# Reading a nanobody interface on a bacterial HEPN domain protein

The target is a HEPN domain protein from Bacteria, and the binder is a nanobody.

Target sequence: MQNNKEIVLEWIKRADNDELNIVSILKHKDGEPSLTCFLSQQMAEKYLKALLIFYENNYPRIHSLIKLLTLISKYSPDILKEIEEEIILIEPYYIETRYSEDILAESFSWEMAEKAYESAKRIKNLVLEKLK

Starting nanobody sequence: QVQLQESGGGLVQPGGSLRLSCIASGRTLDKYMIGWFRQVPGKERTFVSGIVWEDGPKYYVNSVKGRFTISRDRAKNTVYLQMNSLKPEDTAVYYCAAMDLLTGQEYWGQGTQVTVSS

Here is the predicted structure of the unmutated complex.
């Protein structure tokens, strides 16, 4: 139980580091919108992993938000419906890590990057609420 | 519940072009990612290109950058793969695939052969 709590907090710290990078990129517009989208997916992934570890003390090597939510839904049955729009928006952004080859992403805008971050923030807030 | 039908494969000389089409039916595609995979006999399927239907972000494996272009026609529920400057290593069966972004469920077409040979 105490090891579980420490692991949960460590994943939250990692997700918060992703958020710091996202905010810096969006403030300065000094990177690529696609990187912001990718980091937003990573931030959400880490928050959902923290929540899954909190519920079942298990650490799966999963990058898909959909798969993580399927596992979490055993403990929070409505979670997918609560963040459906957010998941649809950012789930594809992990594609660079899903397949073993170098993958190039195109057609990203700063508007998409801002929406991706807003989606990751909604997921963060939902996870923090459920951790209480 | 999504059915995918590929077309446009064939035999072409190196440096040639083909356009693959994938027509989807059964459901609206607004919550899907649609893309192309290819398979050489005896090897696993590998990702080629994908497009997020609603928002339109596009993805390409590096080996096809600048040669292949993915696009969609929303009115026809169709995804295209324009393949230019084809090389013998592009020879494969090309599969259209769709992934439901809410459930992770995957749907696959039957494949279309692309052969690049002198």
């Amino acid at each position: 139980m105490q090891n579980n709590k420490e692991i949960v907090l460590e994943w939250i710290k990692r997700a918060d580091n992703d958020e710091l990078n996202i905010v810096s990129i969006l403030k300065h517009k000094d990177g690529e919108p696609s990187l912001t989208c990718f980091l937003s997916q990573q931030m959400a992934e880490k928050y959902l992993k923290a929540l899954l570890i909190f519920y079942e003390n298990n650490y799966p090597r999963i990058h898909s938000l959909i798969k993580l939510l399927t596992l979490i839904s055993k403990y929070s049955p409505d979670i997918l419906k609560e963040i459906e729009e957010e998941i649809i928006l950012i789930e594809p952004y992990y594609i660079e890590t899903r397949y073993s080859e170098d993958i190039l992403a195109e057609s990203f805008s700063w508007e998409m990057a801002e929406k991706a971050y807003e989606s990751a923030k909604r997921i963060k807030n939902l996870v923090l609420e459920k951790l209480k | 519940q999504v059915q995918l039908q590929e077309s446009g494969g064939g035999l072409v000389q190196p440096g040639g072009s083909l356009r693959l089409s994938c027509i989807a039916s059964g459901r609206t595609l607004d919550k899907y990612m649609i893309g192309w995979f290819r398979q050489v006999p005896g090897k696993e399927r590998t990702f080629v290109s994908g497009i997020v239907w609603e928002d339109g972000p596009k993805y390409y494996v590096n080996s096809v950058k600048g040669r292949f272009t993915i696009s969609r026609d929303r009115a026809k529920n169709t995804v295209y793969l324009q393949m230019n400057s084809l090389k013998p290593e592009d020879t494969a069966v090309y599969y259209c695939a769709a992934m439901d972004l809410l459930t992770g469920q995957e749907y696959w077409g039957q494949g279309t052969q692309v052969t690049v040979s002198s």

Every structure and every binding effect described here is computed, not measured.

## CDR1 and CDR2 against the strand and its loop

The first mutant carries M33→S + D55→P + P57→L + K58→T, and the combination is predicted to be deleterious. In the parent, M33 in CDR1 packs against target I95. The other three sit in CDR2: P57 rests on target F108 and M112, K58 pairs backbone to backbone with target E106, and D55 only grazes L89. The model cannot place this mutant reliably, so its new contacts are unknown. One likely cost is serine at 33, which is smaller and more polar than the methionine that covers I95. The parent stays unchanged.

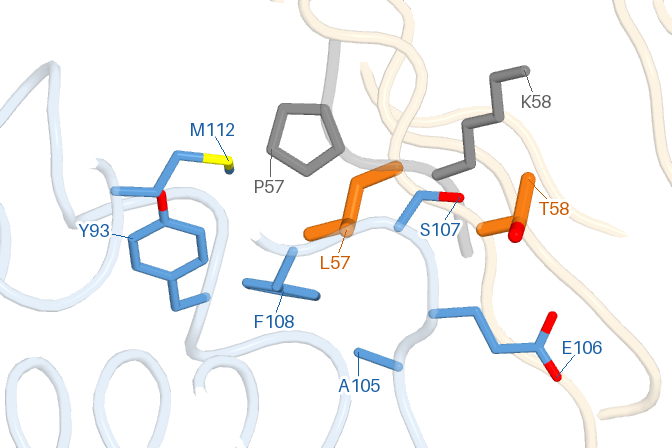
P57→L and K58→T in CDR2, with the old side chains gray, the new ones orange and target residues Y93, A105, E106, S107, F108 and M112 blue. Each close-up shows one of several predicted models, with close polar atoms joined by dashes; the text counts only contacts that most of the models share.

## Y59 and the CDR3 leucines

The next mutant combines V52→A + Y59→N + L101→V + L102→I. Its modelled interaction gets weaker, and the parent is kept. Y59, at the end of CDR2, packs on target I95, I103 and A105, while its side chain hydrogen-bonds to the backbone of P92. V52 and L101 also touch P92, L101 reaches I88, and L102 lies on E84 and I88. No dependable pose shows what replaces these contacts. Asparagine is probably too small to cover what the tyrosine ring covers, though the other three mutations may contribute.

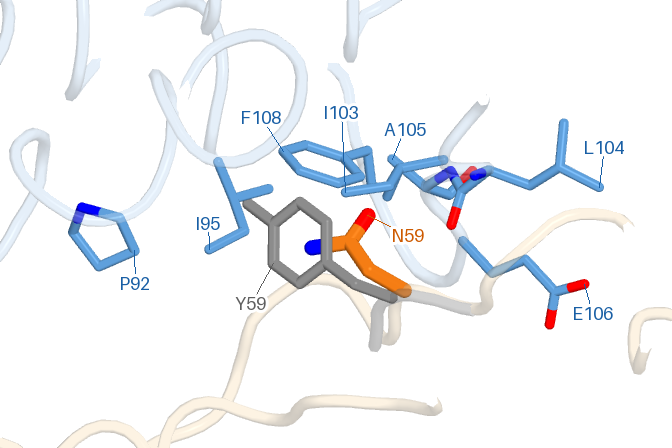
Y59→N laid onto the parent's pose, near target residues P92, I95, I103, L104, A105, E106 and F108.

L102→K + E106→H changes CDR3 alone and is also predicted to be deleterious, so the parent stands. L102 packs on target E84 and I88, and the binder's E106 forms a salt bridge with target R98. Again the mutant's pose is too uncertain to read. Histidine lacks glutamate's negative charge, which plausibly costs the attraction to R98. The share due to lysine at 102 cannot be separated.

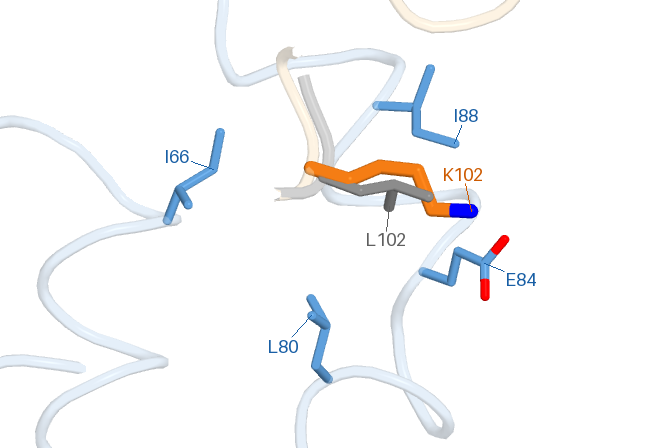
L102→K laid onto the parent's pose, beside target residues I66, L80, E84 and I88.

## Position 57 and its neighbours

M33→I + P57→L weakens the modelled interaction, and neither mutation is carried forward. In the parent, M33 touches target I95 and P57 touches F108 and M112. Both replacements are still oily, so simple polarity does not account for the loss, and without a trustworthy pose the contacts cannot explain it either.

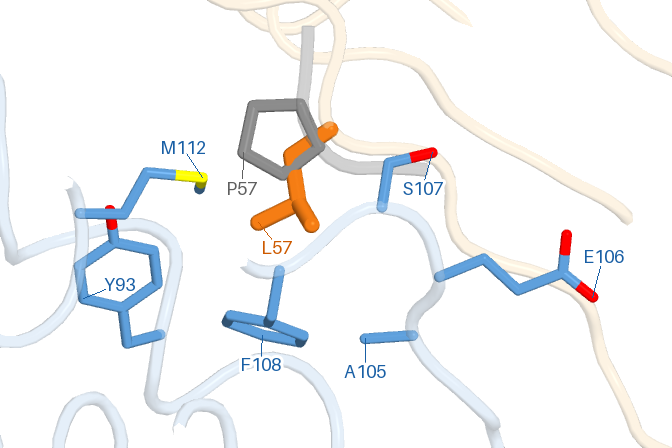
P57→L in CDR2, with target residues Y93, A105, E106, S107, F108 and M112.

With P57→L + Y59→I + M99→V + L101→Y, the mutant is predicted to be deleterious and the parent remains. Here Y59 loses its ring while keeping an oily side chain. Isoleucine cannot make the side-chain hydrogen bond that tyrosine gives to the backbone of target P92, which may be part of the cost. L101 normally packs on I88 and P92, whereas M99 only brushes R98. The new arrangement is not resolved, and four mutations share the result.

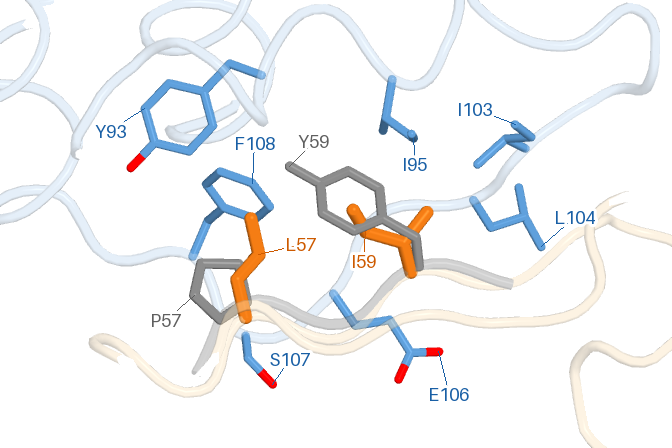
Y59→I and P57→L laid onto the parent's pose, with target residues Y93, I95, I103, L104, E106, S107 and F108.

P57→L + K58→T, a pair already present in the first mutant, is tested by itself and is predicted to be deleterious. The parent is retained. So a weakening appears even without the changes at 33 and 55. P57 packs on target F108 and M112, and K58 supplies a backbone hydrogen bond to target E106. The mutant's contacts are unclear, and nothing in them identifies which residue is at fault.

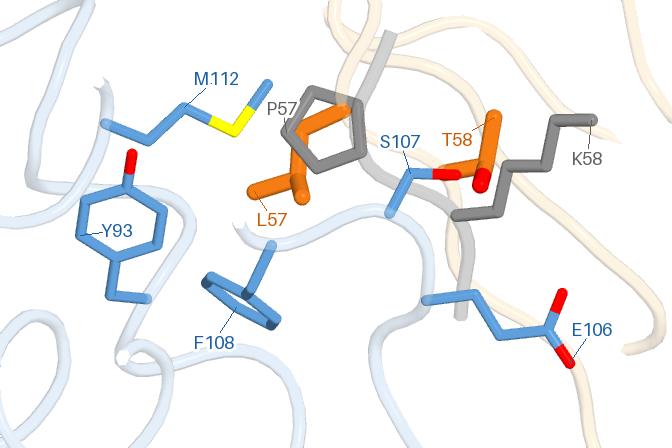
P57→L and K58→T, with target residues Y93, E106, S107, F108 and M112.

M33→I + P57→L + K58→I + L101→I is predicted to be neutral, and the parent is left as it was. This time the pose can be read. L57 keeps F108 and M112 and adds Y93; I58 keeps its backbone pairing with target E106 and now packs on E106 and S107. I101 holds I88 and P92 and gains E91. D55 forms a hydrogen bond to Y93 and packs on M112, and L102 reaches I66. In exchange, I33 has no lasting contact, F47 leaves Y99, V61 leaves E101, and the binder's E106 loses its salt bridge with R98. Gains and losses may roughly cancel. M33→I + P57→L alone was weaker, so K58→I, L101→I or both seem to compensate.

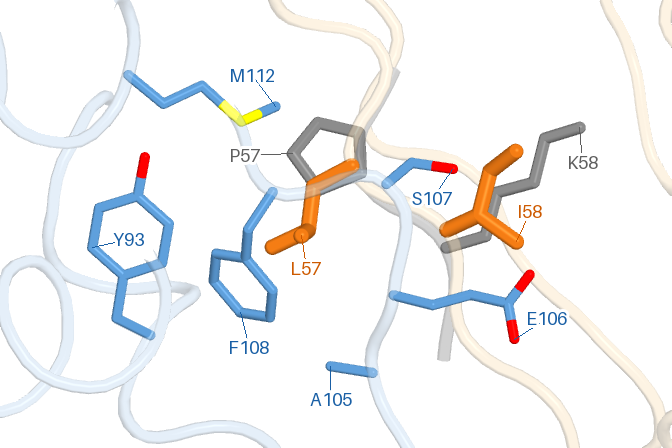
P57→L and K58→I, with target residues Y93, A105, E106, S107, F108 and M112.

## The length of CDR3

M99→S + D100→F + L102→E + T103→I alters four CDR3 positions, and its modelled interaction gets weaker. The parent stays. Only L102 makes substantial contact, with target E84 and I88; M99 grazes R98, while D100 and T103 graze I66. The mutant has no reliable pose, but glutamate at 102 would put a negative charge near the negative E84, a likely source of repulsion.

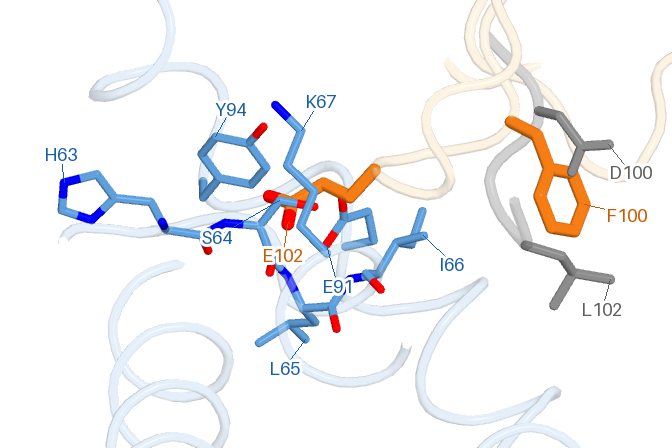
L102→E and D100→F laid onto the parent's pose, with target residues H63, S64, L65, I66, K67, E91 and Y94.

D55→N + P57→L + L102→K + G104→S spans CDR2 and CDR3. It is predicted to be deleterious, leaving the parent in place. D55 and G104 make only slight contact, with L89 and I66 respectively, whereas P57 packs on F108 and M112 and L102 on E84 and I88. The mutant's own contacts are unresolved. Lysine may suit I88 poorly because it brings charge to an oily neighbour, but P57→L could matter equally.

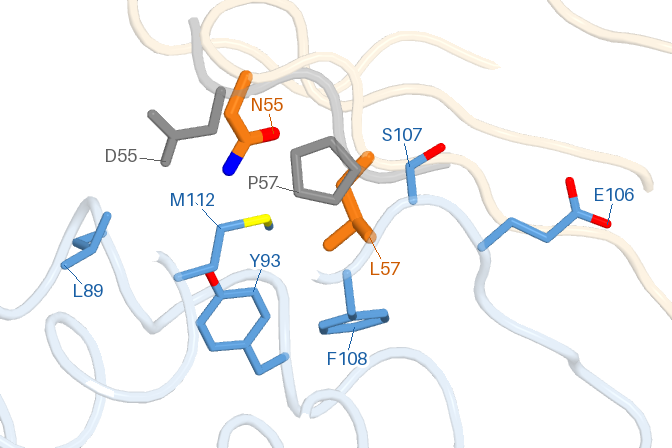
P57→L and D55→N, with target residues L89, Y93, E106, S107, F108 and M112.

## Light contacts near I88 and P92

D30→N + V52→A is predicted to be beneficial, and this mutant becomes the new parent. N30, in CDR1, now grazes target I88, where D30 had no steady contact. A52 touches P92 more lightly than valine did. Elsewhere N62 packs on L104 and L102 adds I87, but K31 loses its salt bridge with E84, P57 loses M112, and the binder's E106 loses R98. These contacts do not explain the improvement, and the two mutations cannot be credited separately.

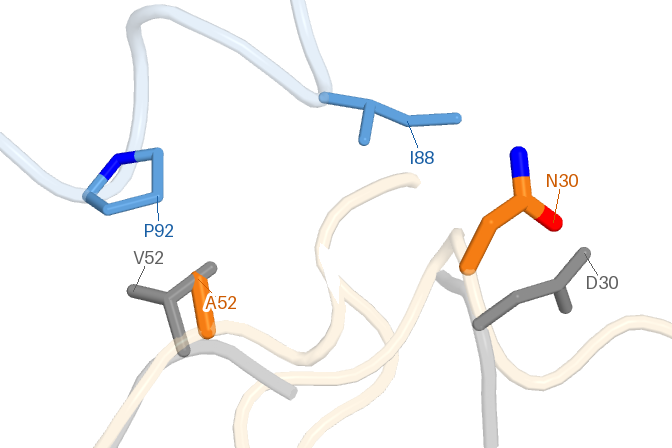
V52→A and D30→N, with target residues I88 and P92.

## The tip of CDR2

D55→F + K58→Y starts from that new parent. The modelled interaction gets stronger, and both mutations are carried forward. D55 had barely touched M112; F55 packs on target L89, E111, M112 and K115. Y58 keeps the backbone pairing with target E106 and adds packing on S107. P57 also reaches A105, and the binder's E106 regains its salt bridge with R98. The larger aromatic surfaces probably help, though the pair was not split.

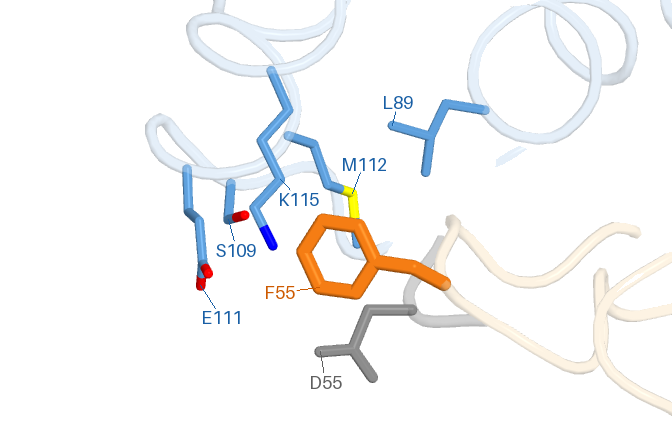
D55→F in CDR2, with target residues L89, S109, E111, M112 and K115.

P57→Q + L102→R is predicted to be strongly deleterious, so the parent keeps P57 and L102. Before the change, P57 packs on target Y93, A105 and F108, and L102 on E84, I87 and I88. Both replacements bring polarity or charge to largely oily surroundings, a plausible cause of the loss. The mutant's pose is too uncertain to show where either side chain goes.

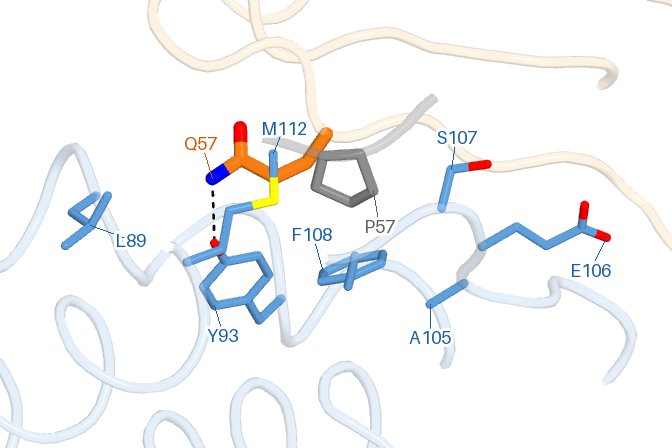
P57→Q, with target residues L89, Y93, A105, E106, S107, F108 and M112.

F55→Y + G56→M leaves the modelled interaction much weaker, and the parent is unchanged. F55 packs on L89, E111, M112 and K115, while G56 only skims Y93 and M112. Tyrosine retains an aromatic ring, but methionine puts a long side chain where glycine had none, and that bulk may not fit. With no dependable pose, this remains a guess.

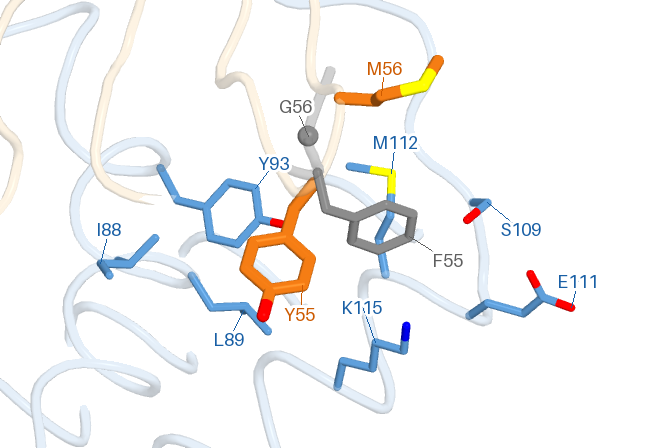
F55→Y and G56→M, with target residues I88, L89, Y93, S109, E111, M112 and K115.

E54→A + F55→P + P57→L + M99→R is predicted to be beneficial, and all four mutations enter the new parent. P55 gives up E111, M112 and K115 but keeps L89 and gains P92. L57 holds Y93, A105 and F108 and adds M112. A54 grazes I88 and L89, while R99, like M99 before it, has no steady contact. The backbones of G56 and Y58 now hydrogen-bond to target S107. N62 loses L104, L102 loses I87, and the binder's E106 again loses R98. Leucine's oily reach into this pocket may contribute, but the four mutations are not separated.

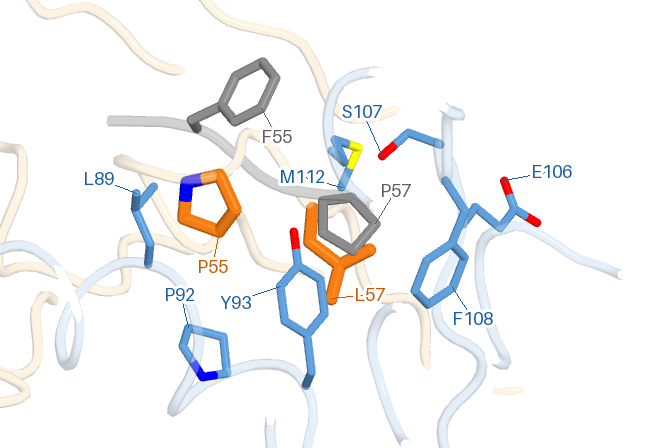
P57→L and F55→P, with target residues L89, P92, Y93, E106, S107, F108 and M112.

A54→V + L57→F is predicted to be strongly deleterious, so the parent keeps A54 and L57. Individually the new side chains look well placed: V54 packs on I88, and F57 on P92, Y93, F108 and M112, though it leaves A105. Y60 also gains L104. However, P55 loses both L89 and P92, and K65 loses a salt bridge with target E106. The added bulk may push neighbouring contacts apart.

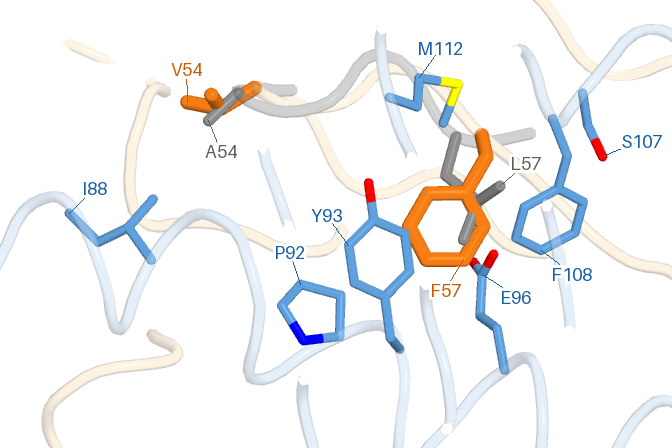
L57→F and A54→V, with target residues I88, P92, Y93, E96, S107, F108 and M112.

The best design is therefore the parent of that last mutant, carrying D30→N + V52→A + E54→A + D55→P + P57→L + K58→Y + M99→R relative to the start. Its predicted binding is far stronger than the starting design's, with moderate confidence in the modelled interface.

Best nanobody sequence: QVQLQESGGGLVQPGGSLRLSCIASGRTLNKYMIGWFRQVPGKERTFVSGIAWAPGLYYYVNSVKGRFTISRDRAKNTVYLQMNSLKPEDTAVYYCAARDLLTGQEYWGQGTQVTVSS

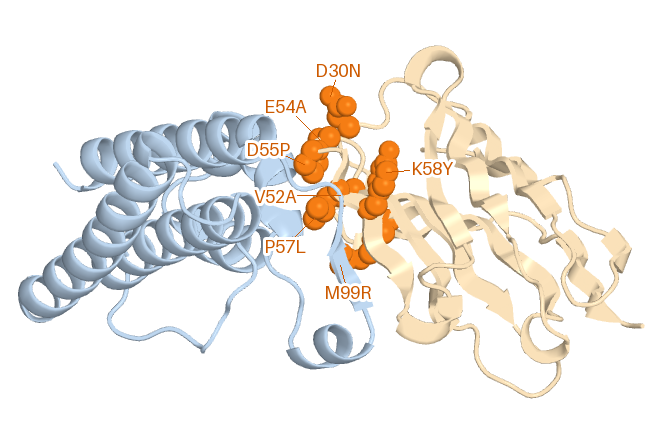
The whole complex, target pale blue and binder pale orange, with side chains that differ from the start shown as orange spheres.

## What this target wants from a binder

The predictions favor a CDR2 that lies closely along target residues 103–108 and also reaches L89, P92, Y93 and M112. Y59 is best left as tyrosine: both mutants that replaced it were weaker, though never by that change alone. Position 58 tolerates tyrosine or isoleucine in company that works, with its backbone paired to target E106; threonine appears only in weaker mutants.

Position 57 wants an oily side chain of moderate size, but context decides. Leucine appears in weaker, neutral and stronger mutants, while glutamine and phenylalanine appear only in much weaker ones. At 55, phenylalanine and proline each accompany a gain, yet proline also appears in the weaker first mutant. Small residues at 54 and 56 look prudent, since larger ones coincide with large losses.

In CDR3, L102 should stay leucine beside E84 and I88: isoleucine, lysine, glutamate and arginine all occur in weaker mutants, always with other changes. L101 seems to accept isoleucine at no clear cost. The salt bridge from the binder's E106 to R98 looks dispensable, since the best design lacks it. Above all, the predictions advise judging a side chain together with its neighbours, and avoiding added charge at 102 or added bulk in a CDR2 tip that already fits.